Mutations in a minibinder directed at a bacterial metal-binding protein

The binder covered a surface of a bacterial metal-binding protein made up of an acidic loop, the helix that follows it, a cysteine-bearing patch and a tyrosine-rich loop. All structures and binding outcomes described here were computed rather than measured.

Target sequence: MEYKDWEKMALEIGFSYAAHLNCDTIELRQEVRDMCGANTCGMYGKNLACPPACGTLEECRRALEGHREGIIVQTVGEIEDSLDFEGMQEAEALHKKHFYEMAEKLRKICPQVLPLGCGCCTVCKTCAGPEGNCRFPEKRISSLEAFGIVVSDLCKSNGIGYYYGPQKIAYTSCYVL

Starting binder, a 71-residue design with three helices: GSSEALEVVRQEVIAHAELFRGIITGEDRSFMAIEEGRNLFYSYKDFLRSQGVNVTNKELRDFIRDTVDAQ

Each mutant was built on, and compared with, the best design at that point, termed the baseline.

The predicted affinity of the isoleucine 24 to leucine mutant came out even with the starting design. In the binder's first helix, either residue lay against target Leu83 and made a backbone hydrogen bond to Ser82. Isoleucine was retained.

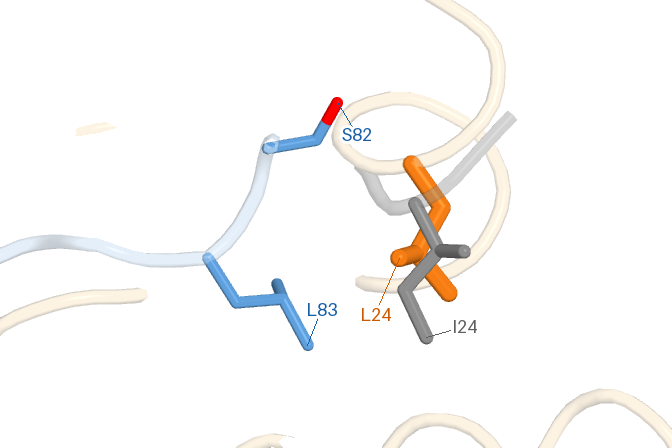
Isoleucine 24 to leucine beside target Ser82 and Leu83, with the old side chain in gray, the new one in orange and target residues in blue. Each close-up shows one of several predicted models, with close polar atoms joined by dashes; the description keeps to bonds found in a majority of the models.

Arginine 38 to glutamate, in the second helix, made for a far better predicted binder and became the baseline. Arginine had rested on target Phe85; glutamate kept that contact and added a hydrogen bond to Gln89, which apparently outweighed the like charge of nearby Glu92. The binder's Ile23 also reached target Phe85, while its Arg29 and Ser30 gained hydrogen bonds to target Lys168 and Tyr162, respectively.

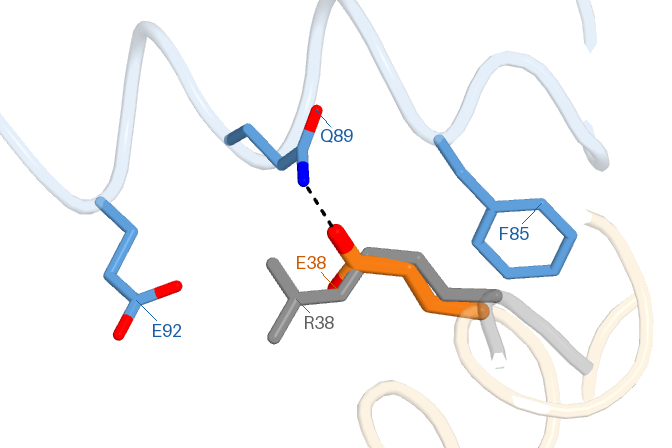
Arginine 38 to glutamate with target Phe85, Gln89 and Glu92.

A mutant combining phenylalanine 31 to glutamine, methionine 32 to tryptophan and isoleucine 34 to phenylalanine underperformed the baseline by a wide computed margin. The original second-helix residues had covered a broad target patch including Met35, Cys36, Met88, Gly119 and Tyr171. The mutant could not be placed reliably, and no single mutation could be blamed.

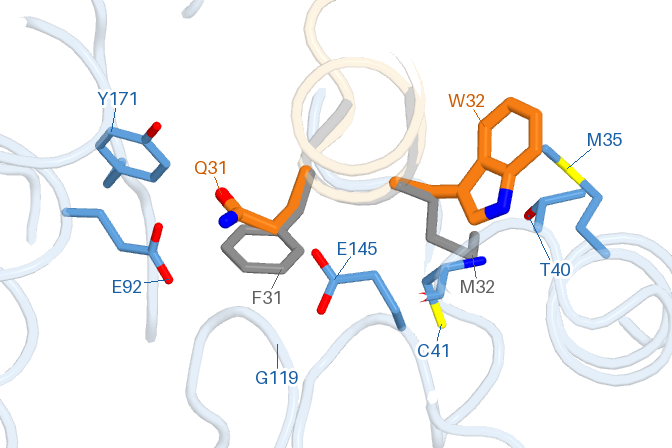
Phenylalanine 31 to glutamine and methionine 32 to tryptophan, overlaid on the baseline pose near target Met35, Glu92, Glu145 and Tyr171.

With phenylalanine 31 to glutamine, phenylalanine 41 to isoleucine and tyrosine 42 to serine, the binder was predicted to bind far more loosely. Gln31 hydrogen-bonded to target Glu92 but gave up the ring's contacts with Cys118, Gly119, Glu145 and Tyr171. The binder's Ile41 still met target Phe85, and position 42 lost only marginal contacts. The missing ring at 31 was a plausible cause, though not an isolated one.

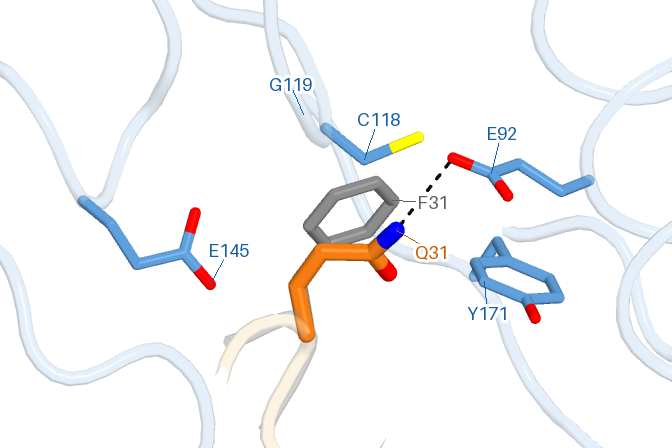
Phenylalanine 31 to glutamine with target Glu92, Cys118, Gly119, Glu145 and Tyr171.

For lysine 58 to arginine, in the third helix, computed affinity came out level with the baseline. Lysine only grazed target Glu80 and Asp81, and arginine made no lasting contact, so the mutation was not kept.

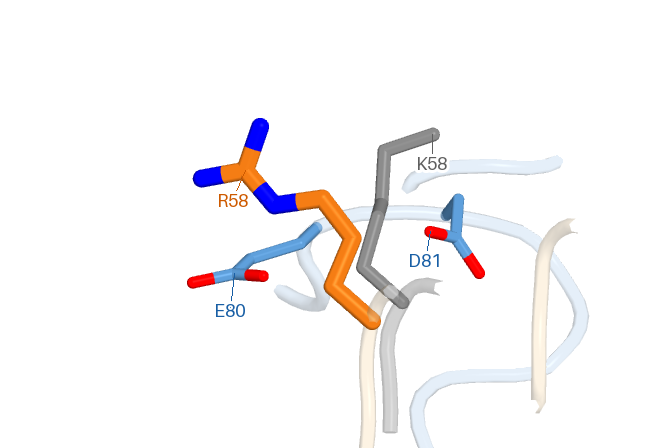
Lysine 58 to arginine near target Glu80 and Asp81.

Arginine 29 to glutamate, in the loop before the second helix, made for a far worse predicted binder. Glutamate still lay on target Tyr163 and kept the backbone hydrogen bond to Tyr162, but lost arginine's bond to the Lys168 backbone. The binder's Ile23, Met32 and Ile34 also lost contacts, suggesting a disturbance beyond the loop.

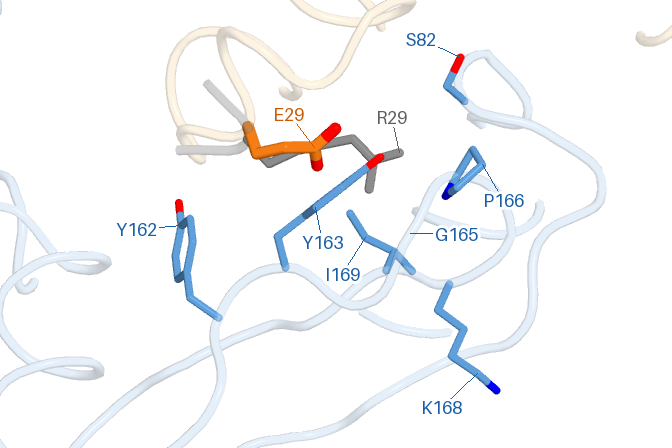
Arginine 29 to glutamate with target Tyr162, Tyr163 and Lys168.

Phenylalanine 31 to serine underperformed the baseline in the calculations. The ring had filled the space among target Glu92, Cys118, Gly119, Glu145 and Tyr171, whereas serine scarcely reached them, implying that this site needed bulk.

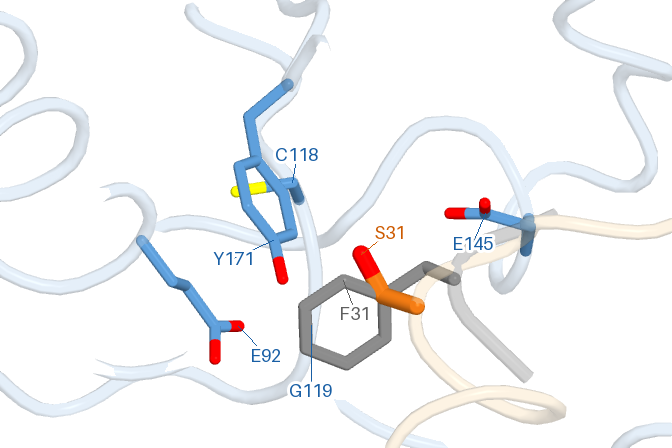
Phenylalanine 31 to serine with target Glu92, Cys118, Gly119, Glu145 and Tyr171.

The arginine 29 to glutamine mutant was predicted to bind about as tightly as the baseline and was not adopted. Like glutamate, glutamine kept the contacts with target Tyr162 and Tyr163 and lost the bond to Lys168. That bond therefore seemed dispensable, leaving negative charge as the likelier problem with glutamate.

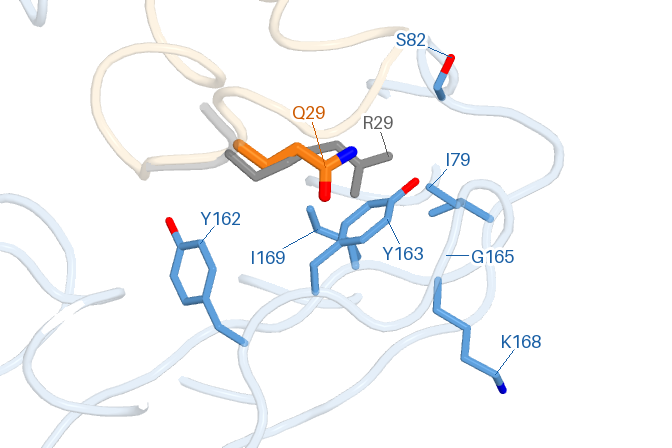
Arginine 29 to glutamine with target Tyr162, Tyr163 and Lys168.

The modelled affinity of the phenylalanine 31 to tyrosine mutant came out ahead, and it became the baseline. Tyrosine preserved the ring's contacts and added a hydrogen bond to target Glu92. Glutamine had also bonded to Glu92, so the benefit probably lay in supplying a donor while still filling the site.

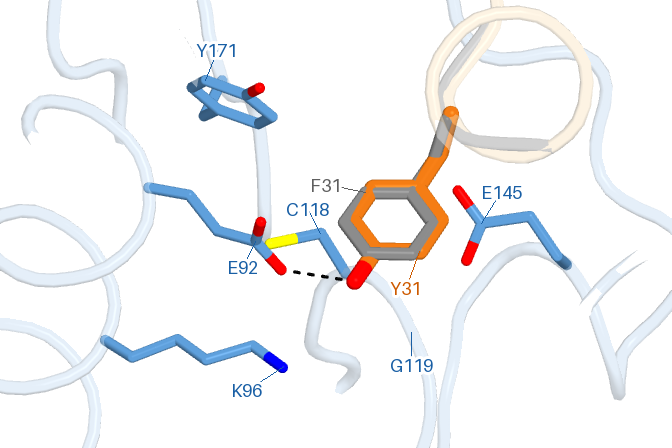
Phenylalanine 31 to tyrosine with target Glu92, Cys118, Gly119, Glu145 and Tyr171.

Together, glycine 26 to leucine, asparagine 57 to arginine and arginine 61 to histidine made for a far worse predicted binder, with no dependable placement on the target. The binder's Gly26 had been peripheral, but its Asn57 had hydrogen-bonded to target Glu86, and its Arg61 had formed salt bridges with target Glu80, Asp81 and Asp84. Histidine, shorter and mostly neutral, would be a poor substitute there, although its effect was not separated from the others.

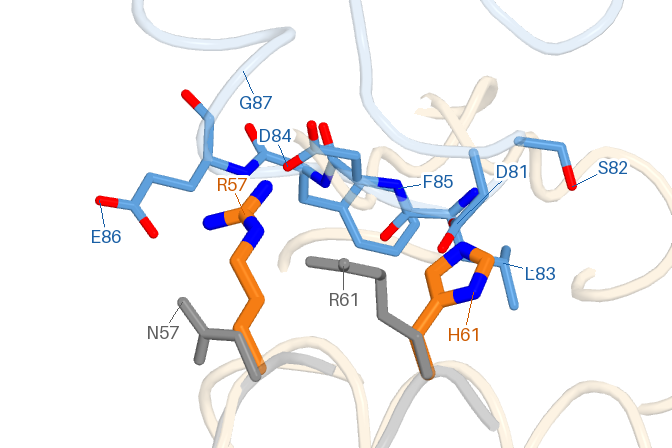
Arginine 61 to histidine and asparagine 57 to arginine, overlaid on the baseline pose near target Asp81, Asp84 and Glu86.

The combination of methionine 32 to phenylalanine, glutamate 35 to lysine and arginine 65 to phenylalanine outperformed the baseline in the predictions and replaced it. Phe32 kept methionine's contacts with target Met35, Cys36 and Glu145 and extended to Val32. Lys35 turned a like-charge approach to target Glu92 into a salt bridge and touched Cys41. Phe65 gave up arginine's salt bridge to target Asp81 and hydrogen bond to Ser82, but lay against Asp81 and Leu83. The binder's Asn39 also gained a hydrogen bond to the backbone of target Thr40. The gain could be credited only to the set.

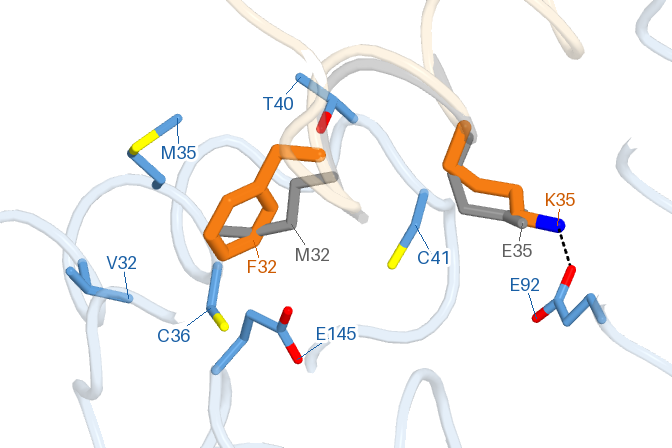
Methionine 32 to phenylalanine and glutamate 35 to lysine with target Val32, Met35, Cys36, Cys41 and Glu92.

A mutant carrying threonine 25 to asparagine, tyrosine 31 to glutamate and asparagine 39 to arginine was predicted to bind more loosely. Glu31 replaced the ring and its hydrogen bond with a negative charge near target Glu92 and Glu145, while Arg39 lost the bond to target Thr40. Position 25 stayed peripheral. Either of the changes at 31 and 39 could have contributed.

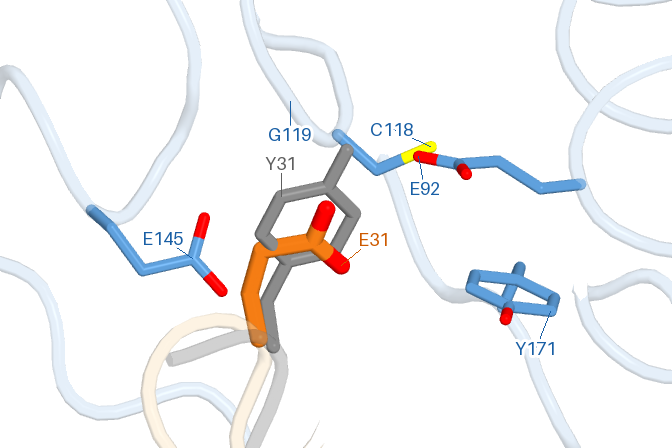
Tyrosine 31 to glutamate with target Glu92, Gly119 and Glu145.

With arginine 29 to methionine, predicted affinity came out even, and arginine stayed. Methionine lost the bond to target Lys168 but lay against both Tyr162 and Tyr163, again suggesting that a long neutral side chain sufficed.

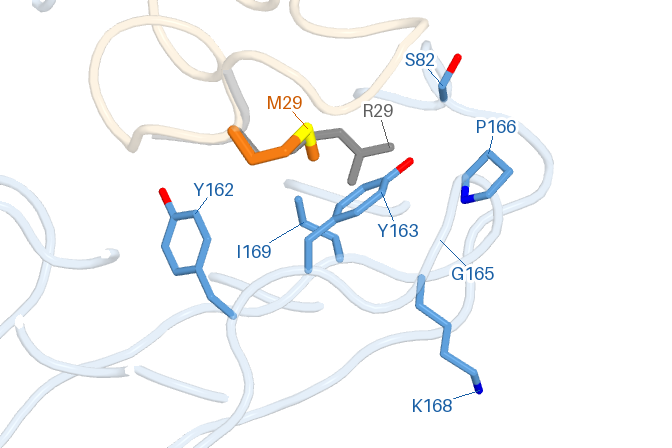
Arginine 29 to methionine with target Tyr162, Tyr163 and Lys168.

Isoleucine 23 to glutamine, glutamate 38 to serine and arginine 61 to lysine jointly made for a far worse modelled binder, whose position on the target was uncertain. The original residues had contacted target Phe85, Gln89 and the acidic loop around Asp81. Lysine conserved the charge at 61, but with the other mutations present, its adequacy could not be judged.

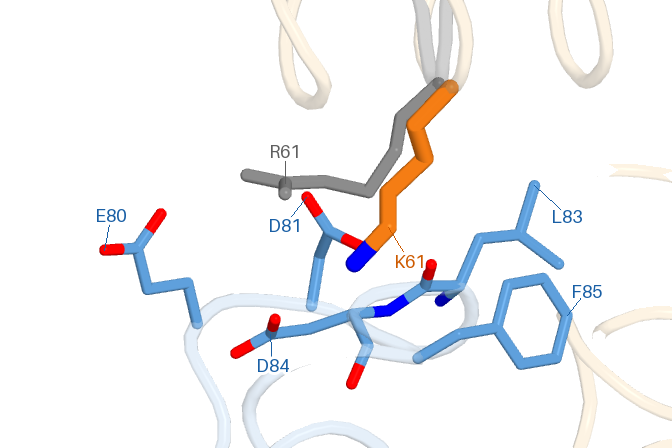
Arginine 61 to lysine, overlaid on the baseline pose near target Glu80, Asp81 and Asp84.

The set of isoleucine 24 to proline, isoleucine 34 to leucine and phenylalanine 65 to leucine was computed to underperform the baseline heavily. Pro24 left target Leu83 for Ser82 and Tyr163. Leu34 kept target Met88 and Ile169 and added Tyr171, while Leu65 kept target Leu83 but lost Asp81. These shifts did not readily explain so large a drop; proline may have distorted the first helix.

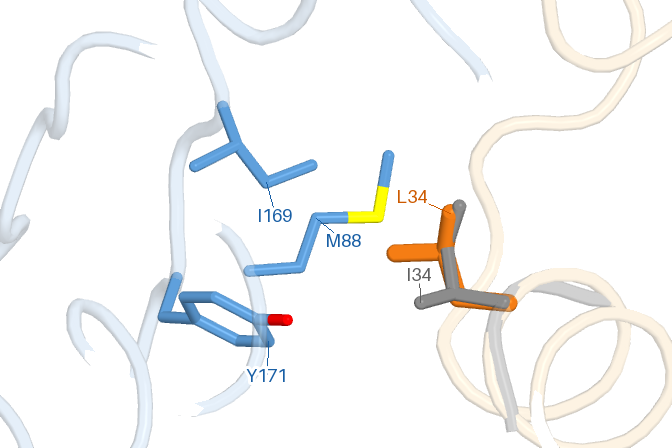
Isoleucine 34 to leucine with target Met88, Ile169 and Tyr171.

Reverting glutamate 38 to arginine was predicted to loosen binding. Arginine formed a salt bridge with target Glu92 but lost the hydrogen bond to Gln89, and the binder's Lys35 lost its own bridge to Glu92. Competition with Lys35 may have contributed, but the Gln89 bond better explained why glutamate was favored both with and without that lysine.

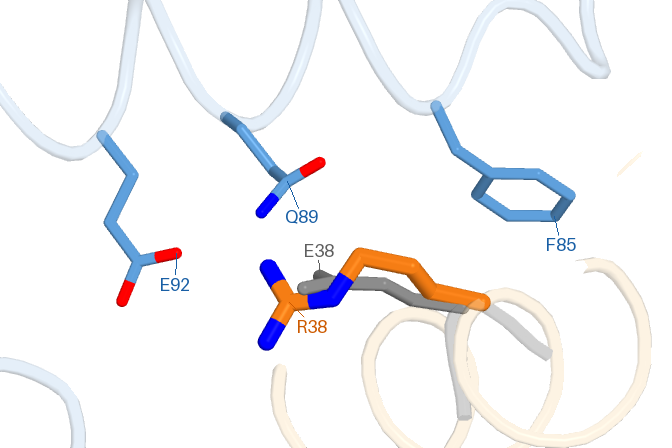
Glutamate 38 to arginine with target Phe85, Gln89 and Glu92.

For glycine 26 to isoleucine, tyrosine 31 to alanine and glycine 37 to tryptophan together, computed affinity came out far behind. Ile26 made no persistent contact, and Ala31 all but vacated the ring's site. Trp37 reached target Phe85, which glycine had only skimmed, but the binder's Ile23, Ile24 and Ile34 lost hydrophobic contacts. Both the missing ring and crowding by the new side chains were possible causes.

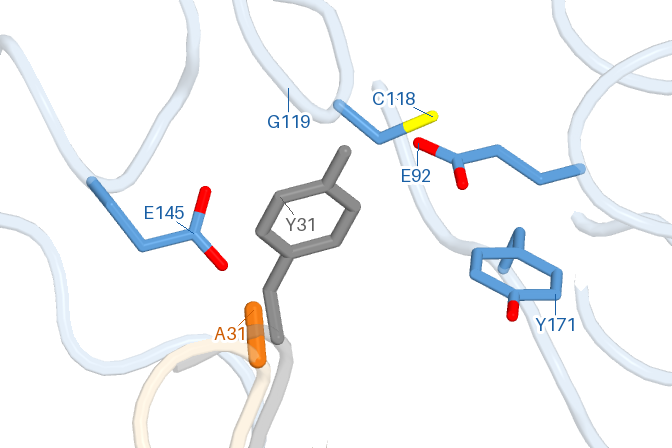
Tyrosine 31 to alanine with target Glu92, Cys118, Gly119, Glu145 and Tyr171.

Isoleucine 23 to leucine left predicted binding essentially unchanged and was not kept. Leucine maintained the contact with target Phe85 and added Leu83, to no evident benefit.

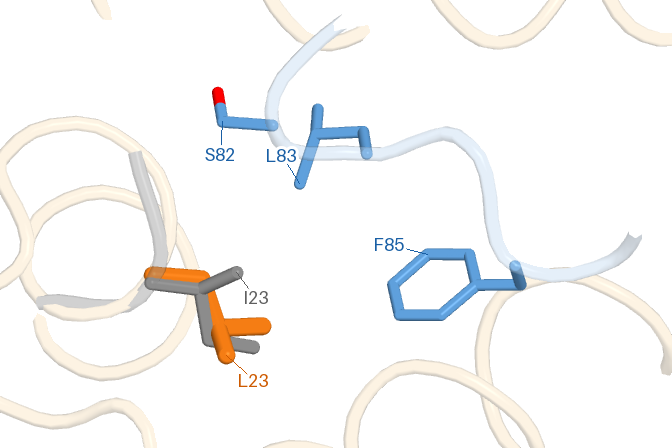
Isoleucine 23 to leucine with target Ser82, Leu83 and Phe85.

The best design overall carried phenylalanine 31 to tyrosine, methionine 32 to phenylalanine, glutamate 35 to lysine, arginine 38 to glutamate and arginine 65 to phenylalanine. Its interface was modelled with confidence, and it was predicted to bind far better than the starting design.

Final sequence: GSSEALEVVRQEVIAHAELFRGIITGEDRSYFAIKEGENLFYSYKDFLRSQGVNVTNKELRDFIFDTVDAQ

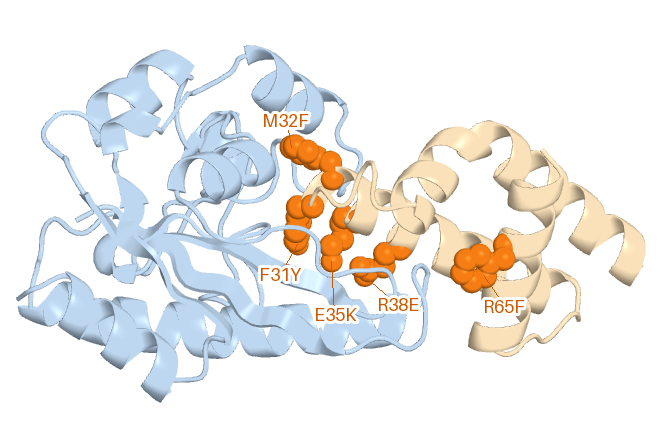
The final complex, with the target in pale blue, the binder in pale orange and side chains that differ from the start as orange spheres.

The predictions favored an aromatic ring at binder position 31, preferably tyrosine for its bond to target Glu92, and glutamate at 38, facing target Gln89. Phe32, Lys35 and Phe65 were favored as a group on the binder, pairing hydrophobic contact at target Met35 and Leu83 with a positive charge at Glu92. Hydrophobic binder residues at 23, 24, 34, 41 and 64 covered target Leu83, Phe85 and Met88, with leucine tolerated at 23 or 24. The binder's Arg61 and Asn57 engaged the target's acidic stretch from Glu80 to Glu86 and appeared worth preserving, although neither was mutated alone. Binder position 29 accepted arginine, glutamine or methionine. The predictions argued against glutamate at 29, arginine at 38 and a small side chain at 31 and, less directly, against an acid at 31 or proline at 24.